The target is the BetR domain protein from Mammaliicoccus.

Target sequence: MHPNKLKSQMALKEISVNELLDLINKKGIKMSRNSFYRRMNKVHEFDRAEILAIVDTLKLSEKEMLDIFFKQ

Starting nanobody, numbered sequentially: QVQLQESGGGLVQPGGSLRLSCAASGYSNYISIMNWVRQAPGEGREWVSGITEVFNRTYYADSVKGRFTIARDNVKNTLYLLMDSLKSDDTAVYYCARRDIGRFNSGEFDYWGQGTQVTVSS

Backbone model:
């Protein structure tokens, strides 16, 4: 995954880390700031439910989802 | 852990049709791209078709466009390949293959079935 591409999408959509976490928590995703940064630092993977919630919250296209989360 | 099992292969005449199935069982905590990959005798593996889980977009190799259709049944957790206008060049073992999005140390495909033989002969 590409943390900088996720940050770029958040900046483009004007969504802070705290706002993102609040919105995905309302979708049933239990993620703290520490858990988020563990994923951004590639210590832990984003799972299926986390990626789906982020994609829905940020209104990402398939291309954007794959560019961020798919390893290339 | 995911297990994939193909079925529906067989012997068919040129111009004929066949439907392959791939039953998926077990769990992967990743978004998938599901694929069909084939291998003819003495040849390397050739990617045939893929479908994304979230957006259900379908992709085809040029060699099969207009003849093959990939589909997914999320209720049955089954991937299909509908093959029409079959040619002798389509003779191969067909594999169901899964690619996980966001998995560390992912290869080209993360899970493979055992394959099903398709033989197109007059």
């Amino acid at each position: 995954m590409h943390p900088n591409k996720l940050k770029s999408q958040m900046a483009l959509k004007e969504i802070s880390v705290n706002e993102l976490l609040d919105l995905i928590n309302k979708k049933g995703i239990k993620m703290s700031r520490n858990s988020f940064y563990r994923r951004m630092n590639k210590v832990h993977e984003f799972d299926r439910a986390e990626i789906l919630a982020i994609v829905d919250t940020l209104k990402l296209s398939e291309k954007e989802m794959l560019d961020i989360f798919f390893k290339q | 852990q995911v297990q994939l099992q193909e079925s529906g292969g067989g012997l068919v005449q040129p111009g004929g049709s066949l439907r392959l199935s791939c039953a998926a069982s077990g769990y992967s905590n990743y978004i998938s791209i599901m694929n069909w990959v084939r291998q003819a005798p003495g040849e390397g593996r050739e990617w045939v078709s893929g479908i994304t889980e979230v957006f259900n977009r379908t992709y085809y190799a040029d060699s099969v466009k207009g003849r093959f259709t990939i589909a997914r049944d999320n209720v049955k957790n089954t991937l299909y390949l509908l093959m029409d206008s079959l040619k002798s060049d389509d003779t191969a073992v067909y594999y169901c293959a899964r690619r996980d999005i966001g998995r560390f140390n992912s290869g080209e495909f993360d899970y493979w079935g055992q394959g099903t033989q398709v033989t197109v002969s007059s």

Every structure here, and every gain, loss or tie in binding, is computed rather than measured.

## Round 1: I33W

Ile33, in the binder's CDR1, rests against the target's Phe70. What does the bulkier I33W do?

Prediction: Binding is expected to stay about the same, so the starting design remains the reference, the best so far. Trp33 reaches target Leu66 as well as Phe70, and binder Phe55 picks up target Val55, without evident benefit.

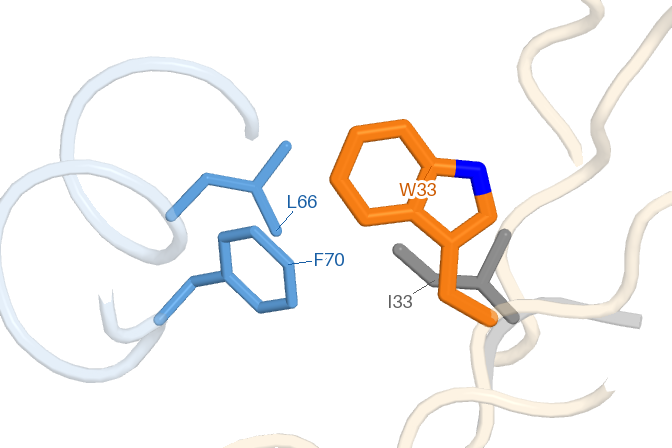
I33W beside Leu66 and Phe70, with the old side chain gray, the new one orange and target residues blue. Each close-up shows one of several predicted models, with close polar atoms joined by dashes; the text follows the consensus of the predictions, so the two can differ.

## Round 2: I31E

Ile31 in CDR1 lies against Arg48, Ile51 and Leu52 on a target helix. How does the charged I31E fare?

Prediction: It is predicted to weaken binding greatly. No reliable pose emerges. Burying a carboxylate beside two hydrophobic residues probably costs more than the arginine can repay.

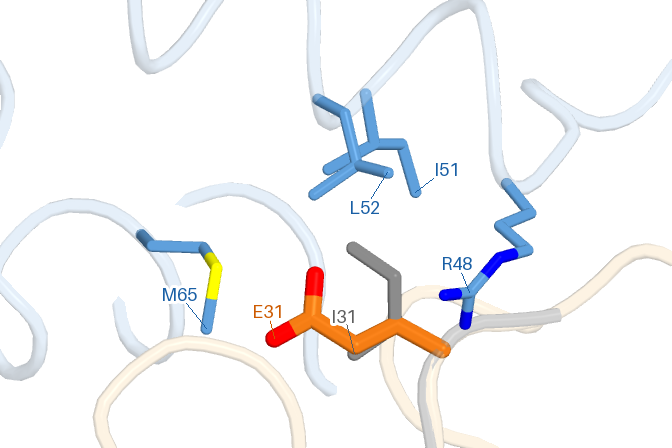
I31E overlaid on the reference pose, with target Arg48, Ile51, Leu52 and Met65.

## Round 3: R57S

Arg57 in CDR2 touches Glu62 on a target helix. What follows from R57S?

Prediction: The mutation is predicted to strengthen binding and joins the reference. Ser57 hydrogen-bonds to Glu62, and binder Phe55 gains contact with target Val55. The arginine formed no salt bridge, so a short hydroxyl may simply meet this carboxylate better.

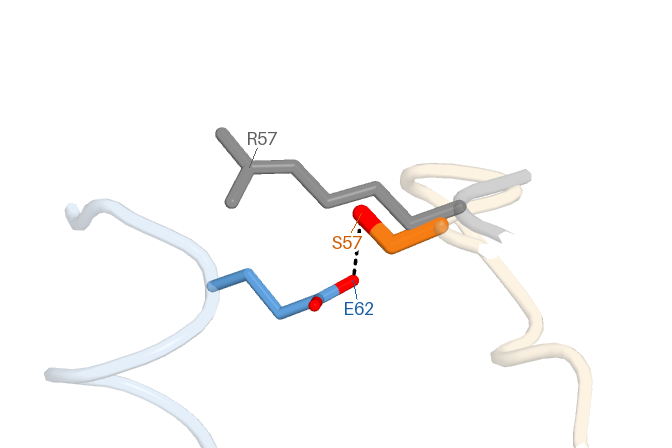
R57S next to target Glu62.

## Round 4: F104Y

Phe104 in CDR3 lies along target loop residues Lys42, His44 and Glu45, its backbone hydrogen-bonded to Glu45. What does F104Y change?

Prediction: Modelled binding weakens, and phenylalanine stays. Tyr104 keeps those contacts and adds a hydrogen bond to the His44 backbone, while binder Ser106 gains a backbone hydrogen bond to target Lys71. These contacts do not explain the loss.

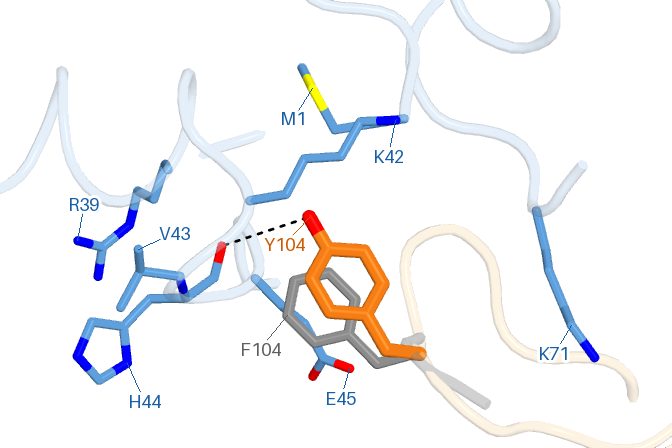
F104Y among target residues including Lys42, His44, Glu45 and Lys71.

## Round 5: T52K

Thr52 in CDR2 touches target Glu62 and hydrogen-bonds to it. What happens when T52K brings a positive charge?

Prediction: Lysine is predicted to weaken binding sharply. The complex cannot be modelled with confidence. Despite its complementary charge, the side chain may be too long for this spot.

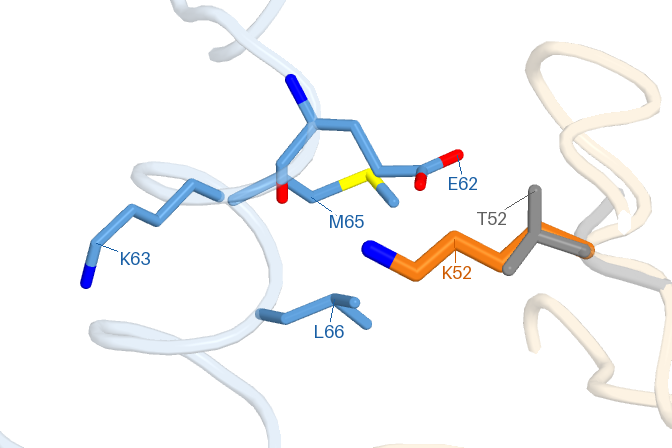
T52K overlaid on the reference pose, with target Glu62, Lys63, Met65 and Leu66.

## Round 6: T52R

T52R replaces the same threonine, a partner of target Glu62, with arginine. How does a guanidinium group do?

Prediction: This too is predicted to weaken binding greatly, and Thr52 stays. There is no dependable pose to inspect, but the result fits a site with little room for long side chains.

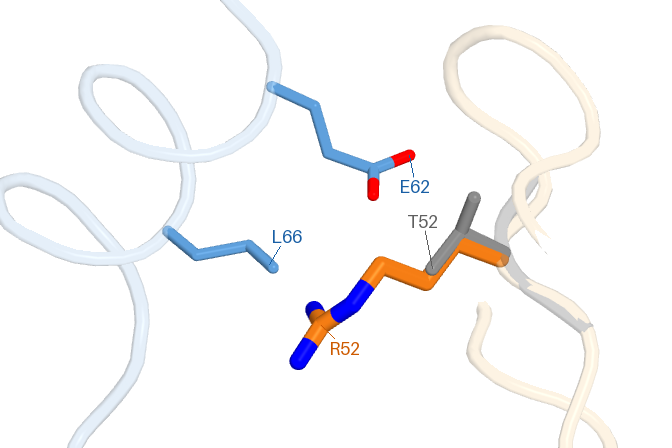
T52R overlaid on the reference pose, with target Glu62 and Leu66.

## Round 7: R99Y

Arg99 in CDR3 leans on Phe70 in a target loop. What is the effect of R99Y?

Prediction: Tyrosine is predicted to strengthen binding, so the reference becomes R57S/R99Y. Tyr99 also contacts Phe70, while binder Phe55 loses its contact with target Val55. An uncharged aromatic ring plausibly suits the phenylalanine better than arginine does.

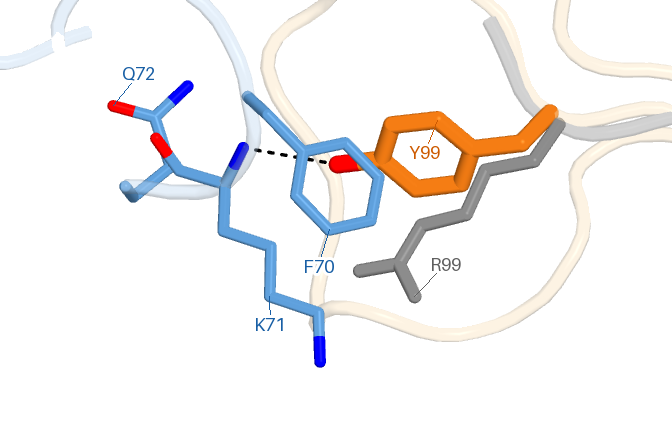
R99Y with target Phe70, Lys71 and Gln72.

## Round 8: I33W

Binder Ile33 still touches target Phe70. What does I33W do in the present reference?

Prediction: This time it is predicted to strengthen binding, and it is carried forward. Trp33 again spans target Leu66 and Phe70. Binder Val54 gains contact with target Met65, and binder Tyr59 with target Glu62. Trp33 may cooperate with Tyr99 around Phe70, although R57S has also arrived since round 1, so the cause is not isolated.

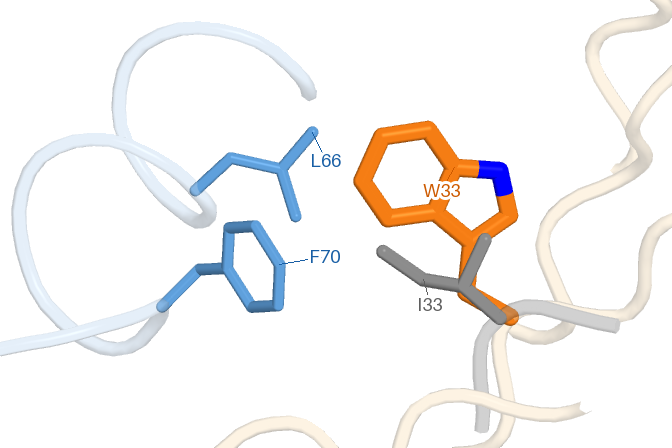
I33W with target Leu66 and Phe70.

## Round 9: F55Q

Phe55 in CDR2 now contacts the target's Val55, Ser61, Glu62 and Met65. How does the polar F55Q compare?

Prediction: Binding is predicted to weaken substantially. The binder finds no convincing placement. A flexible amide probably cannot replace the ring's broad nonpolar surface.

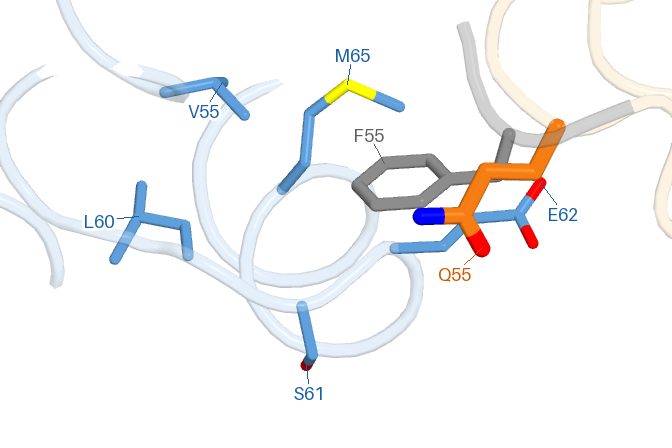
F55Q with target Val55, Leu60, Ser61, Glu62 and Met65.

## Round 10: E53D

Glu53 in CDR2 forms a salt bridge with target Arg48. What comes of E53D, which keeps the charge on a shorter chain?

Prediction: The mutation is predicted to weaken binding greatly. No trustworthy pose results. Aspartate, one methylene shorter, may be unable to reach Arg48.

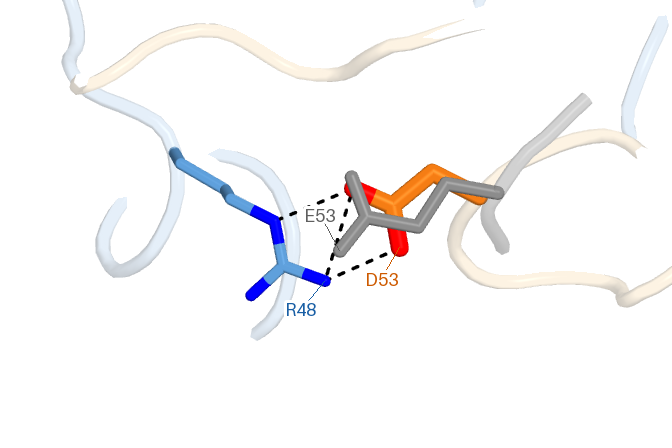
E53D beside target Arg48.

## Round 11: R103Y

Arg103 in CDR3 only grazes target Glu45. What does R103Y do?

Prediction: Computed binding weakens sharply. The pose becomes uncertain, and so slight a contact does not account for the loss. The arginine might help through longer-range attraction or by shaping CDR3.

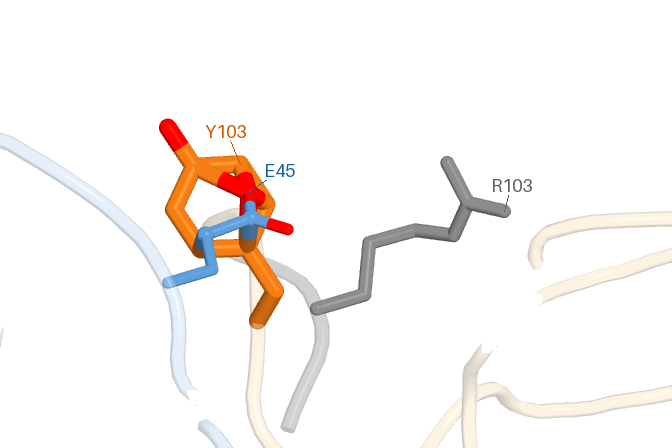
R103Y near target Glu45.

## Round 12: Y99L

Binder Tyr99 sits against target Phe70. How does the aliphatic Y99L perform?

Prediction: Leucine is predicted to weaken binding, so tyrosine is kept. Leu99 still touches Phe70, and binder Ile101 gains contact with it, but the contacts that binder Val54 and Tyr59 gained in round 8 disappear. Since tyrosine outranks both arginine and leucine, its ring may matter beyond simple hydrophobicity.

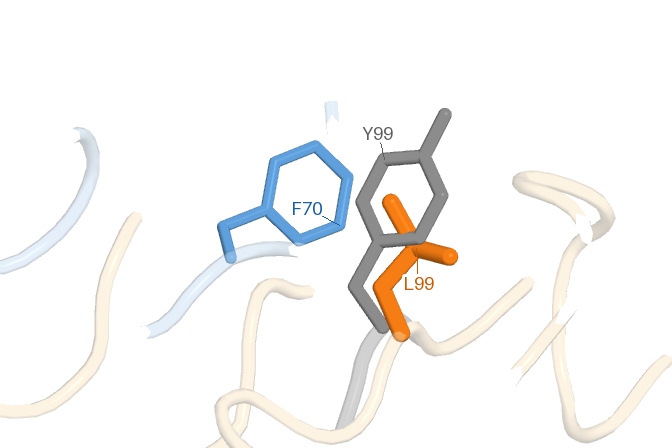
Y99L beside target Phe70.

## Round 13: F55V

Binder Phe55 spans target Val55, Ser61, Glu62 and Met65. What happens with F55V, smaller but still nonpolar?

Prediction: Valine is predicted to weaken binding greatly. The binder shifts, and the new side chain touches only Glu62. Together with F55Q, this suggests that the site needs both size and nonpolar character.

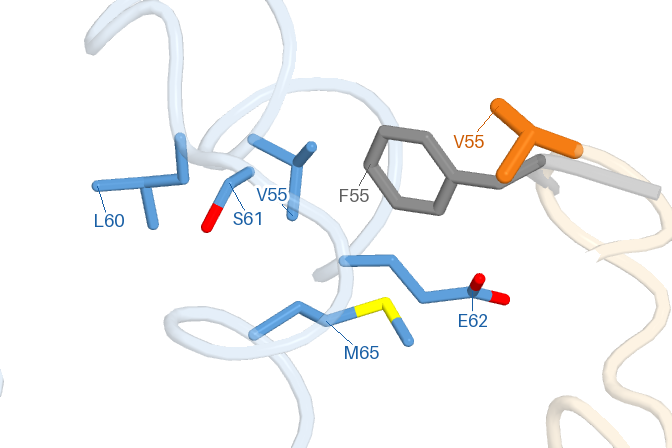
F55V with the target's Val55, Leu60, Ser61, Glu62 and Met65.

## Round 14: F104Y

Binder Phe104 still lies along target Lys42, His44 and Glu45. How does F104Y fare with Trp33 and Tyr99 in the binder?

Prediction: Once more it is predicted to weaken binding. Tyr104 keeps its contact and backbone hydrogen bond with Glu45 but loses Lys42 and His44. In both rounds, removing water from the hydroxyl may cost more than it returns.

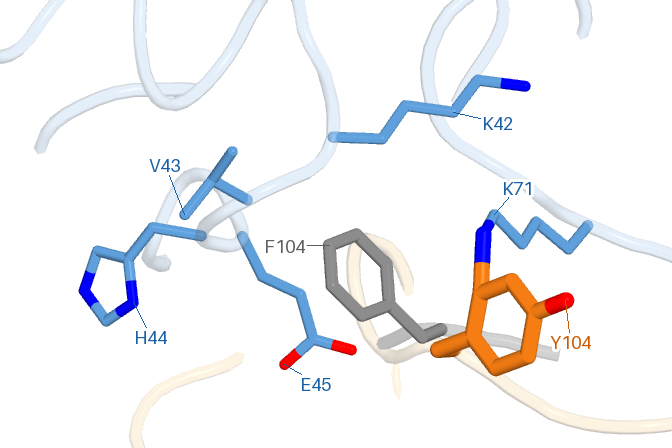
F104Y with target Lys42, Val43, His44, Glu45 and Lys71.

## Round 15: Y30S

Tyr30 in CDR1 rests on target Glu45 and hydrogen-bonds to it. What does Y30S, with a hydroxyl on a smaller frame, do?

Prediction: Serine is predicted to weaken binding severely. No reliable complex is obtained. Its hydroxyl probably falls short of Glu45, and the ring's packing surface is gone.

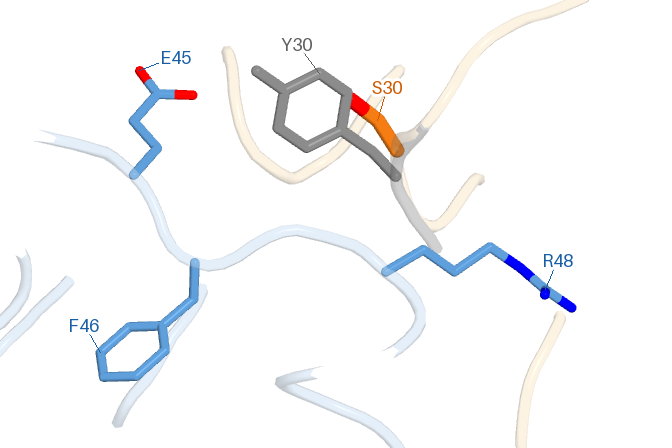
Y30S with target Glu45, Phe46 and Arg48.

## Round 16: T52D

Binder Thr52 hydrogen-bonds to target Glu62. What about T52D, similar in size but acidic?

Prediction: Binding is predicted to weaken greatly. The pose is unresolved, and repulsion between carboxylates is a likely cause. With lysine and arginine also disfavored, the position seems to want a small, neutral hydrogen-bond donor.

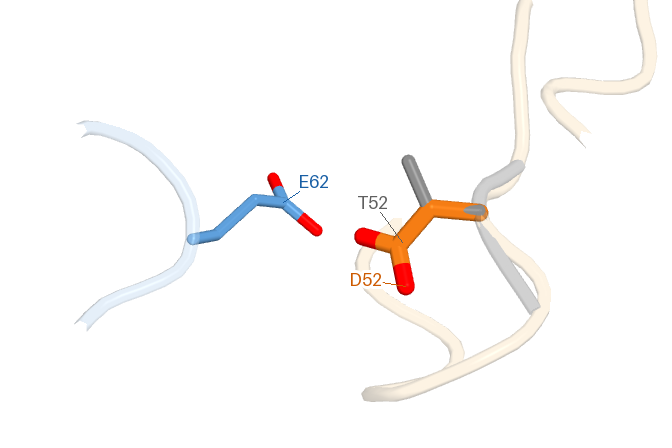
T52D overlaid on the reference pose, with target Glu62.

## Round 17: E53I

Binder Glu53 pairs with target Arg48. What results from the hydrophobic E53I?

Prediction: It is predicted to weaken binding sharply, leaving the reference unchanged. No credible pose appears. Isoleucine cannot form the salt bridge, and alongside E53D this suggests that both charge and reach matter.

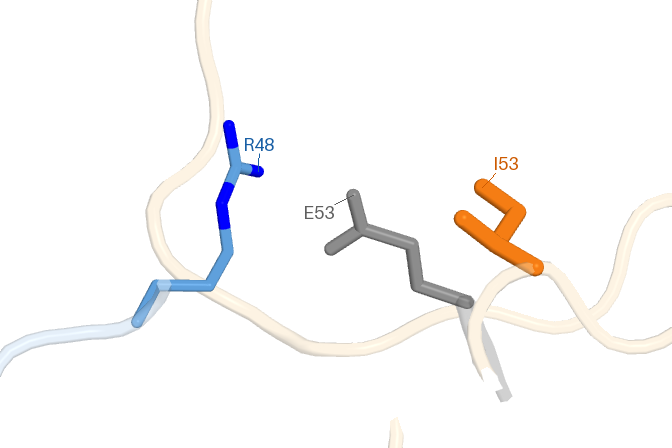
E53I beside target Arg48.

## What the predictions favor

The best design is I33W/R57S/R99Y, predicted to bind far more strongly than the start.

Final sequence: QVQLQESGGGLVQPGGSLRLSCAASGYSNYISWMNWVRQAPGEGREWVSGITEVFNSTYYADSVKGRFTIARDNVKNTLYLLMDSLKSDDTAVYYCARYDIGRFNSGEFDYWGQGTQVTVSS

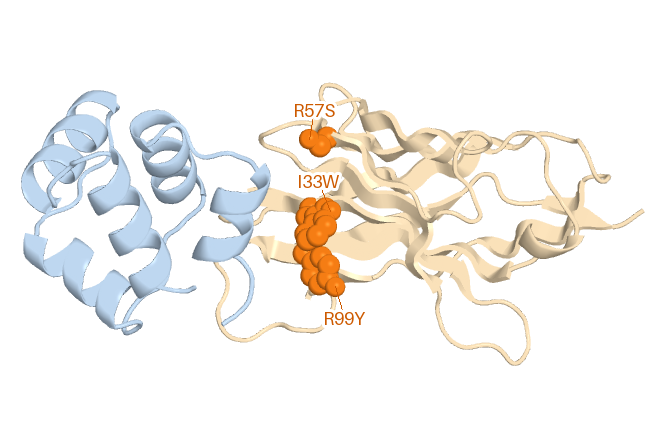
The final complex, with the target pale blue, the binder pale orange and the I33W/R57S/R99Y side chains as orange spheres.

On the target's nonpolar surfaces, the predictions favor hydrophobic, often aromatic, side chains. Binder Trp33 and Tyr99 meet target Phe70, though tryptophan helps only in the design already carrying R57S/R99Y. Binder Phe55 lays a large ring against target Val55 and Met65, and binder Ile31 covers target Ile51 and Leu52. The binder's Val54 and Ile101 add packing, and its Asn29 and Gly102 add backbone hydrogen bonds, but these four are untested.

The target's charged residues call for partners of suitable length. Its Glu62 takes neutral hydroxyls from binder Thr52, Ser57 and Tyr59, its Arg48 pairs with binder Glu53, and its Glu45 meets binder Tyr30 and Phe104.

In the binder, the predictions argue against a charge of either sign at 52, an acid at 31, smaller side chains at 30 and 55, shortening or removing the acid at 53, leucine at 99, and tyrosine at 103 or 104.